# Minibinder replacements against a chitobiase/beta-hexosaminidase C-terminal domain-containing protein

The target was a chitobiase/beta-hexosaminidase C-terminal domain-containing protein from Alteromonadales.

Target sequence: MDSTGIQYRLPVPGGKIESGKLVTNVAFPGLEVQYSTDSGSSWVTWTKPVEVTSAELRTVSPDGKRFSRITSVK

Starting binder sequence: GSTLIETKKGELDGKDLTIDIEQDGNILTVEVVAKEDGMFLASVEVTYDIEDPSKLSVRINYHKDVDPKEAKKLIKKLIKLAIKIIKEVLNQ

Co-folded model of the target and the binder:
């Protein structure tokens, strides 16, 4: 961690809708991917391809306290 | 807290780029994320302290399945782009 007090953000996930299902990837193992289909009102952990037409995505640290920027997928 | 100045889109070597520019006091941060067909390839985050130019920091991530030689080429270009953007913001 940077000792200068600079804010640390997690890397964003990748994602695409492939054959009607959301598939994702992450920069490195151990990052949890969450998706939302209600504009960020609720977040679900992505563990396998899911049938959606669009989603917002974020990564989450193991302790649940740090997040990436939100990215959108159609 | 930090303030998002701008989000830009671009393309480099056939890759889709998303560029986020933030400022928090004297700290300017540029994040460049490269994706292919929506999937994450690499990202670079460059942080620059306006009060102390010697404290430029670079954080690099690339996906494990990207060929390391190709990742290195891409990351070098992303760093150059982020630094170019920082210079542009400072000269305005």
């Amino acid at each position: 961690m940077d000792s200068t007090g600079i804010q640390y953000r997690l890397p964003v996930p990748g994602g695409k809708i492939e054959s009607g299902k959301l598939v994702t990837n992450v920069a490195f193992p151990g990052l949890e991917v969450q998706y939302s289909t209600d504009s960020g009102s609720s977040w679900v952990t992505w563990t396998k391809p899911v049938e959606v037409t669009s989603a917002e995505l974020r990564t989450v640290s193991p302790d649940g306290k740090r997040f990436s920027r939100i990215t959108s997928v159609k | 807290g930090s303030t998002l100045i701008e989000t830009k889109k671009g393309e480099l070597d056939g890759k889709d780029l998303t560029i986020d520019i933030e400022q928090d006091g004297n700290i300017l941060t540029v994040e460049v994320v490269a994706k292919e067909d929506g999937m994450f390839l690499a990202s670079v985050e460059v942080t620059y302290d306006i009060e102390d130019p010697s404290k430029l920091s670079v954080r690099i991530n690339y996906h494990k399945d990207v060929d390391p030689k190709e990742a290195k080429k891409l990351i070098k270009k992303l760093i150059k782009l982020a630094i170019k953007i920082i210079k542009e913001v400072l000269n305005q």

All structures and binding effects described here were computed, and none was measured.

## The binder's sheet and its charged residues

Trial 1 made the replacements Glu22→Gln, Phe40→His and Arg59→Gln in the starting binder. Glu22 had formed salt bridges with target Arg9 and Arg69, and Arg59 had rested against target Tyr8. Phe40 had covered target Ala27 and hydrogen-bonded through its backbone to target Asn25. Predicted affinity fell sharply, and no reliable complex emerged. Neutralizing Glu22 or making position 40 more polar could have been responsible, but the effects could not be separated.

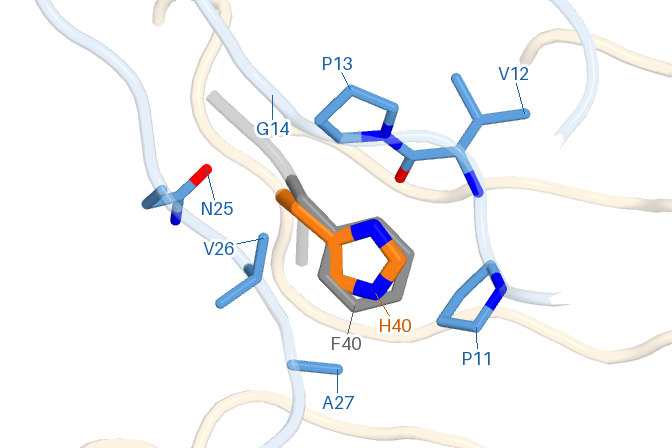
Phe40→His near target Val12, Asn25 and Ala27, with the old side chain in gray, the new one in orange and target residues in blue. Dashes in these pictures mark polar contacts in a single prediction; the text follows the consensus of the predictions, so the two can differ.

Trial 2 tested Val33→Leu alone, at a third-strand position that lay against target Val12. The variant underperformed in silico. Leucine still met Val12, so no lost contact explained the result. The shorter, β-branched valine may have suited the strand and the available space better.

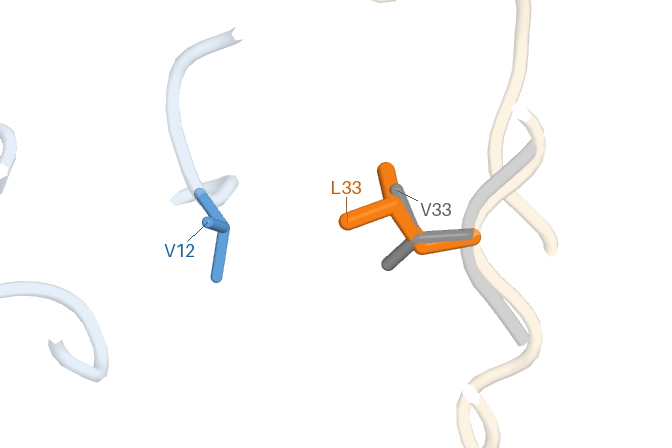
Val33→Leu beside target Val12.

Trial 3 combined Asp20→Arg, Phe40→Ser and Thr47→Tyr. Asp20 had paired with target Arg69, Phe40 had contacted target Asn25 and Ala27, and Thr47 had no stable partner. By the model, this design was less likely to bind. Arg20 put a positive charge near target Arg9 and Arg69, while Ser40 kept the backbone bond to Asn25 but lost Ala27. Tyr47 reached target Ile6 and Tyr8 and bonded to the Arg9 backbone, but repulsion and lost packing probably outweighed those additions.

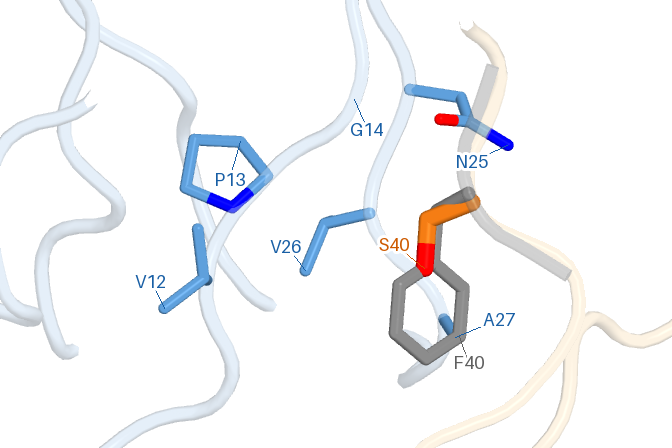
Phe40→Ser with target Val12, Asn25 and Ala27.

Trial 4 introduced Glu31→Asp, Lys35→Glu and Thr47→Ile. Glu31 had formed a salt bridge with target Arg69, Lys35 had hydrogen-bonded to target Thr71 and the Pro13 backbone, and Thr47 had lacked a lasting contact. Predicted affinity fell steeply, with no dependable binding arrangement. Aspartate has less reach than glutamate, and glutamate cannot donate lysine's hydrogen bonds, although neither cause was isolated.

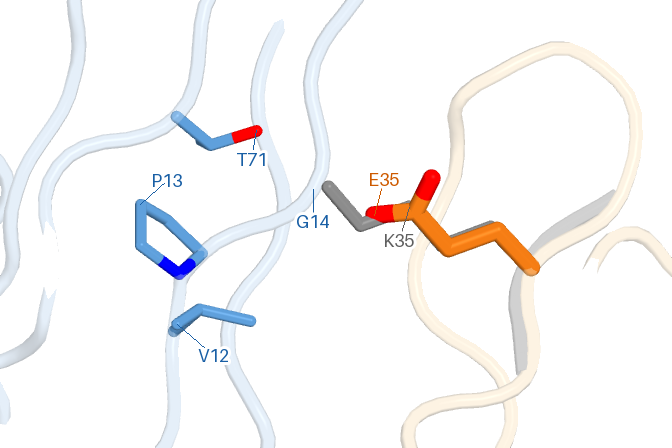
Lys35→Glu near target Pro13 and Thr71.

Trial 5 paired Glu22→Asp with Met39→Ile. Glu22 had bridged target Arg9 and Arg69, while Met39 had lain across target Gly15, Lys16, Val23, Thr24 and Asn25. The design badly underperformed in silico and could not be placed on the target with confidence. Both replacements preserved chemical class while shortening the side chain, which suggested that reach or shape mattered at one or both sites.

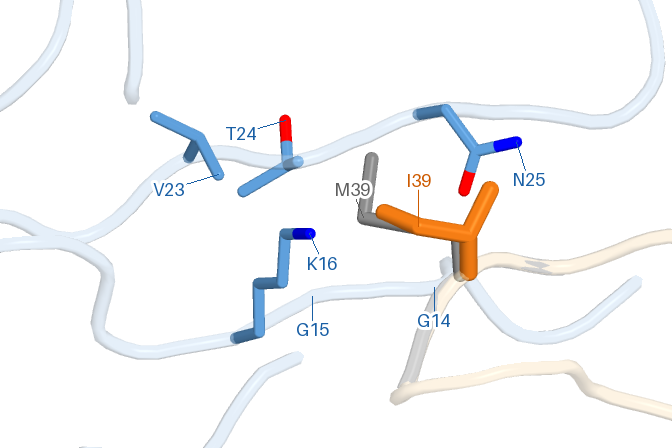
Met39→Ile with target Gly15, Lys16, Val23, Thr24 and Asn25.

Trial 6 made Glu22→Ser and Glu31→Pro. Both glutamates had paired with target Arg69, and Glu22 also with Arg9. Binding became far less likely by the model, which found no convincing complex. Removing both acids probably cost electrostatic attraction, and proline, which lacks a backbone NH, may also have disrupted the third strand.

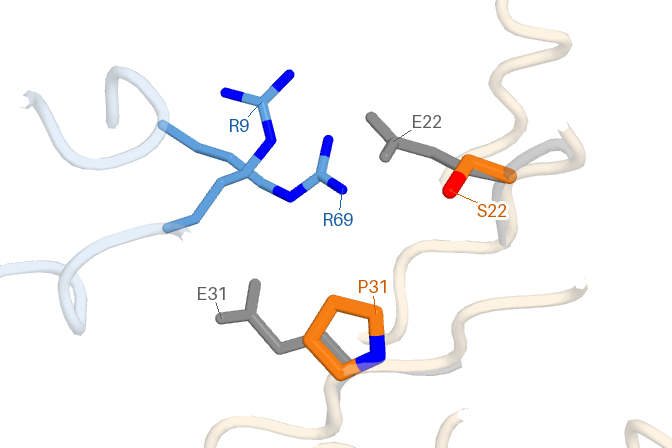
Glu22→Ser and Glu31→Pro near target Arg9 and Arg69, with the variant superimposed on the earlier design's pose.

Trial 7 brought together Glu22→Arg, Phe40→Ile and Tyr62→Arg. Glu22 had engaged target Arg9 and Arg69, Phe40 had met target Asn25 and Ala27, and Tyr62 had only grazed Ala27. A large fall in predicted affinity followed, and the binder's placement was uncertain. Charge reversal opposite the arginines was a plausible cause, though both aromatic rings were also lost.

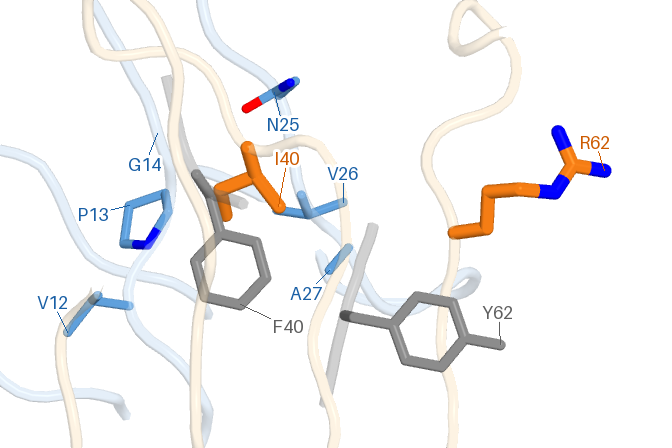
Phe40→Ile and Tyr62→Arg near target Asn25, Val26 and Ala27.

## The interface rim and loops

Trial 8 tested Ile27→Met and His63→Ser. Ile27 had no consistent target contact, and the loop residue His63 had leaned on target Asn25. Predicted affinity was essentially unchanged, so the starting design remained the running best. Met27 brushed target Ile6, and Ser63 lightly touched Asn25 and Ala27. Both positions appeared tolerant, unless their effects had cancelled.

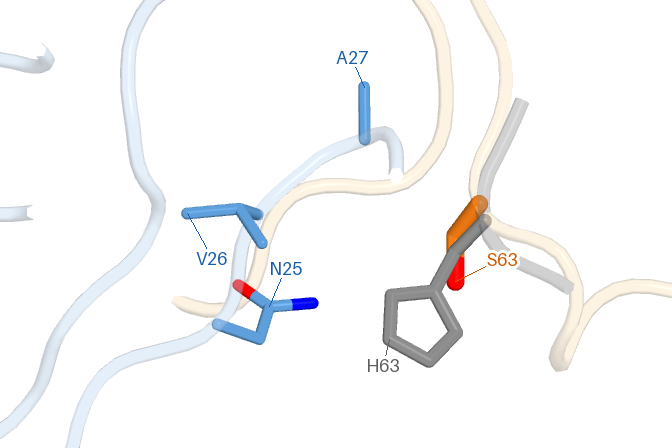
His63→Ser beside target Asn25, Val26 and Ala27.

Trial 9 made the single replacement Thr18→Glu in the second strand, where threonine had held no regular contact with the target. The variant outperformed the starting design in silico and became the running best. Glu18 formed a hydrogen bond to target Thr71. Its longer side chain probably helped by reaching that partner and adding negative charge near the arginine-bearing part of the target.

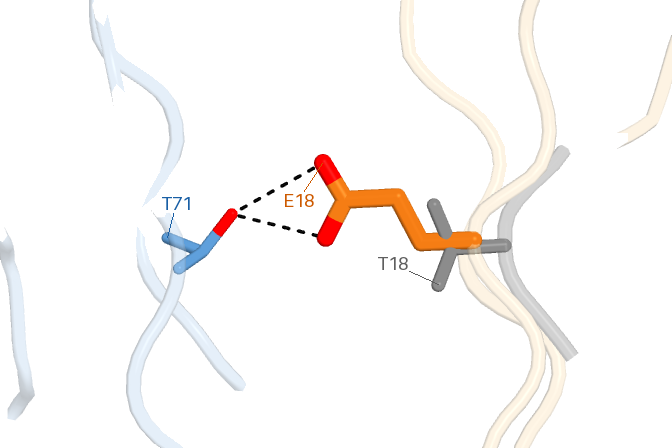
Thr18→Glu beside target Thr71.

Trial 10 introduced Gly38→Leu in the loop before the fourth strand. Gly38 had made a backbone-to-backbone hydrogen bond with target Gly15. Predicted affinity fell far below that of the running best. The contacts did not explain this: the bond survived, Leu38 touched target Lys16, and binder Glu45 gained a salt bridge with target Arg9. The loop may have needed a backbone conformation that glycine adopts more easily than leucine.

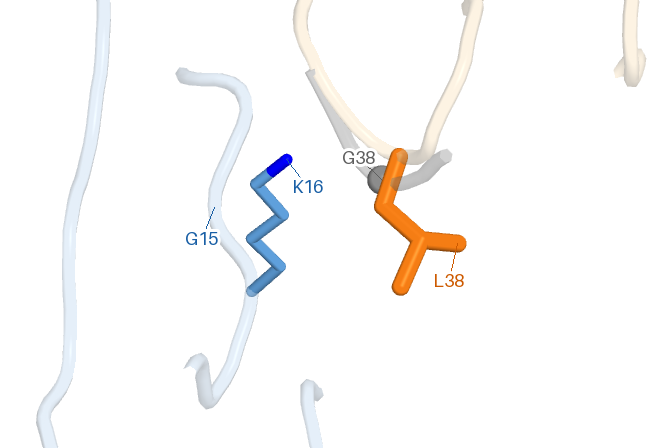
Gly38→Leu with target Gly15 and Lys16.

Trial 11 combined Lys35→Thr and Met39→His on either side of that loop. Lys35 had bonded to target Pro13 and Thr71, and Met39 had covered target Gly15, Lys16, Thr24 and Asn25. The design was much less likely to bind by the model, and no trustworthy complex was obtained. Threonine may have been too short to engage the target, or histidine too polar for the surface that methionine had covered.

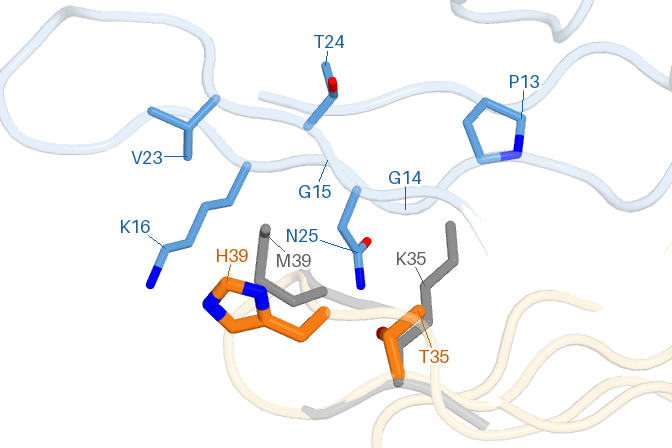
Met39→His and Lys35→Thr with target Pro13, Gly15, Lys16, Val23 and Asn25.

Trial 12 made Ile5→His in the first strand, at a position with no persistent target contact. The variant performed about as well in silico as the running best and was not retained. His5 also stayed clear of the target, which probably accounted for the tolerance.

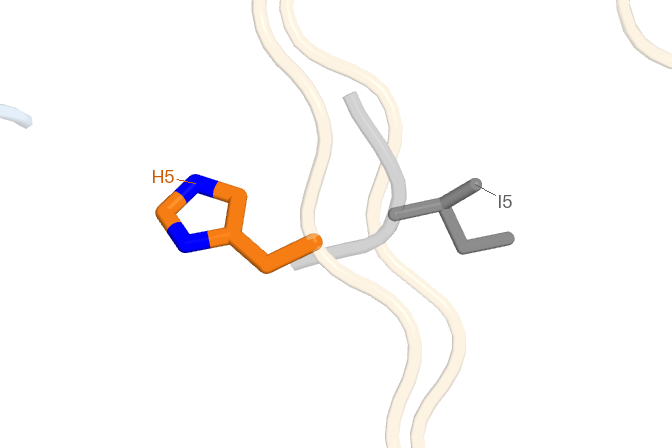
Ile5→His, with no target residue close enough to be drawn.

## The surface around target Pro11, Val12 and Asn25

Trial 13 paired Phe40→Thr with Ser43→Trp in the fourth strand. Phe40 had contacted target Asn25 and Ala27, while Ser43 had just reached target Pro11. Predicted affinity fell. Thr40 kept its predecessor's contacts and added hydrogen bonds to target Asn25 and the Gly14 backbone, and Trp43 settled against target Pro11 and Phe28. Despite further packing gains elsewhere, binder Glu31, Lys35 and Asn61 lost their links to target Arg69, Thr71 and Pro11, respectively. The bulky tryptophan or the missing phenyl ring may have shifted the interface.

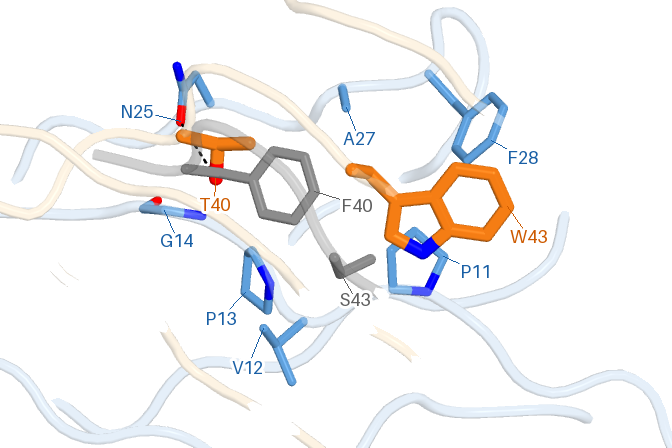
Phe40→Thr and Ser43→Trp with target Pro11, Gly14, Asn25, Ala27 and Phe28.

Trial 14 tested Glu31→Ala and Lys35→Arg. Glu31 had paired with target Arg69, and Lys35 had bonded to target Pro13 and Thr71. This combination underperformed the running best in silico. Ala31 no longer engaged the target, Arg35 kept only the bond to the Pro13 backbone, and binder Asn61 again lost target Pro11. The missing salt bridge was a likely contributor, although it was not tested alone.

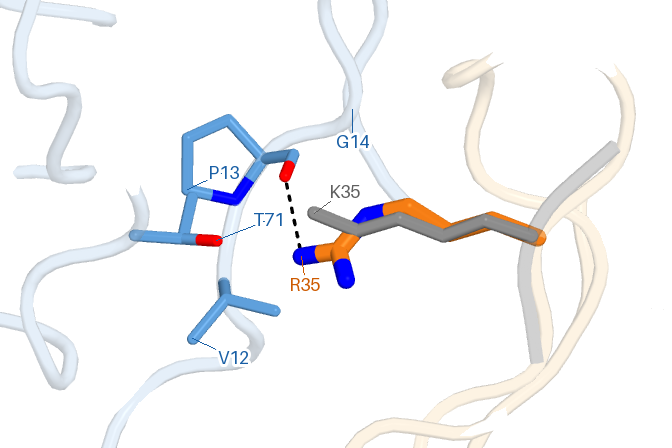
Lys35→Arg near target Pro13 and Thr71.

Trial 15 introduced Thr7→Leu and Asn61→Tyr. Thr7 had lacked a stable partner, and Asn61, in the fifth strand, had touched target Pro11. Predicted affinity rose, and both replacements joined Glu18 in the running best. Tyr61 lay against target Pro11 and Phe28, whereas Leu7 only skimmed target Arg69. Binder Asp20 and Glu45 also gained salt bridges with target Arg9. An aromatic ring suits a proline and phenylalanine surface, but the improvement could be assigned only to the pair.

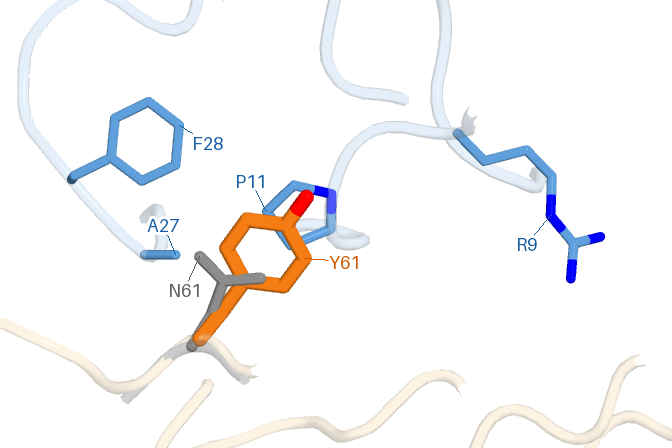
Asn61→Tyr with target Arg9, Pro11, Ala27 and Phe28.

Trial 16 combined Ala34→Leu, Lys35→Phe and Met39→Phe. Ala34 had no sustained target contact, Lys35 had bonded to target Pro13 and Thr71, and Met39 had spanned target Gly15, Lys16, Thr24 and Asn25. By the model, this design was more likely to bind, and it became the running best. Phe35 covered target Val12 and Gly14, Phe39 met target Lys16, Val23, Thr24 and Asn25, and Leu34 remained out of contact. Binder Phe40 gained target Val12, and His63 exchanged its contact with target Asn25 for a bond to the Val26 backbone. Broader nonpolar packing probably compensated for the lost hydrogen bonds of Lys35 and Glu18, though no replacement could be credited individually.

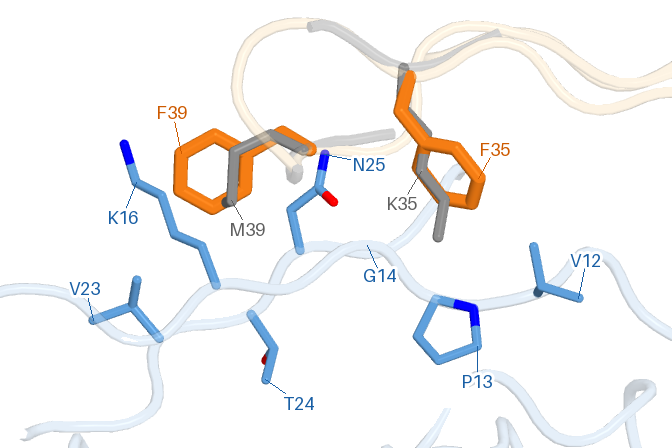
Met39→Phe and Lys35→Phe with target Val12, Gly14, Lys16, Val23, Thr24 and Asn25.

Trial 17 made Thr3→Asn, Glu45→Ile and His63→Tyr. Thr3 had been away from the target, Glu45 had paired with target Arg9, and His63 had bonded to the target Val26 backbone. Predicted affinity held roughly level, and the replacements were not carried forward. Asn3 found no partner, Ile45 rested on Arg9, and Tyr63 lay against target Asn25. Binder Glu31 picked up a salt bridge with Arg9, which may have offset the one lost.

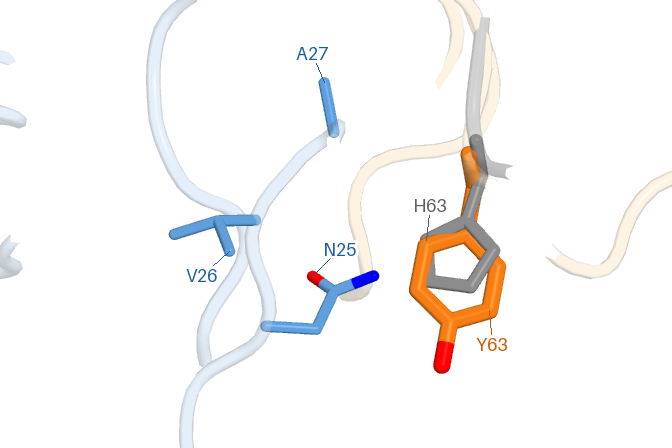
His63→Tyr beside target Asn25, Val26 and Ala27.

## The resulting interface

The best design overall came from trial 16 and carried Thr7→Leu, Thr18→Glu, Ala34→Leu, Lys35→Phe, Met39→Phe and Asn61→Tyr. It far outperformed the starting binder in silico, and its interface was predicted with confidence.

Final binder sequence: GSTLIELKKGELDGKDLEIDIEQDGNILTVEVVLFEDGFFLASVEVTYDIEDPSKLSVRIYYHKDVDPKEAKKLIKKLIKLAIKIIKEVLNQ

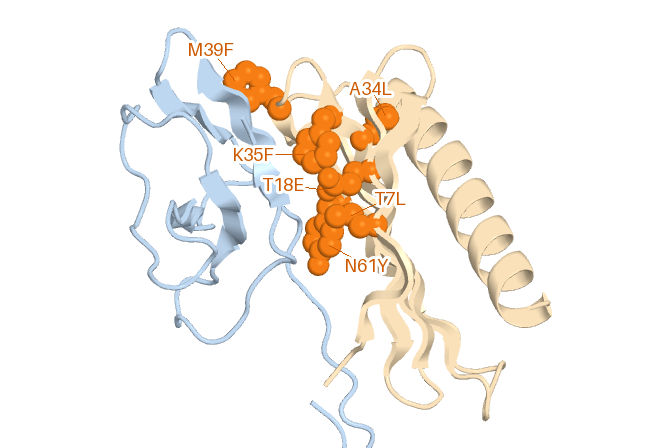
The whole final complex, with the target in pale blue, the binder in pale orange and side chains that differ from the start as orange spheres.

The predictions favored acidic residues opposite the target's arginines. In the final design, binder Glu18, Asp20 and Glu31 paired with target Arg69, and Glu22 and Glu45 with target Arg9. Every variant that altered Asp20, Glu22 or Glu31 did worse, always alongside other replacements. This argued for keeping both their charge and their length, and against placing positive side chains there.

On the neighboring surface, the predictions favored nonpolar and especially aromatic side chains: binder Phe35 on target Val12 and Gly14, Phe39 on Lys16 and Val23 to Asn25, Phe40 on Pro11, Val12 and Ala27, and Tyr61 on Pro11 and Phe28. Backbone hydrogen bonds from binder Gly38 to target Gly15 and from binder Phe40 to target Asn25 accompanied this packing, as did a salt bridge from binder Asp37 to target Lys16. Binder positions 3, 5, 27, 45 and 63 appeared tolerant. The predictions disfavored leucine in place of Val33 or Gly38, every combination that removed Phe40, and those that put isoleucine or histidine at position 39.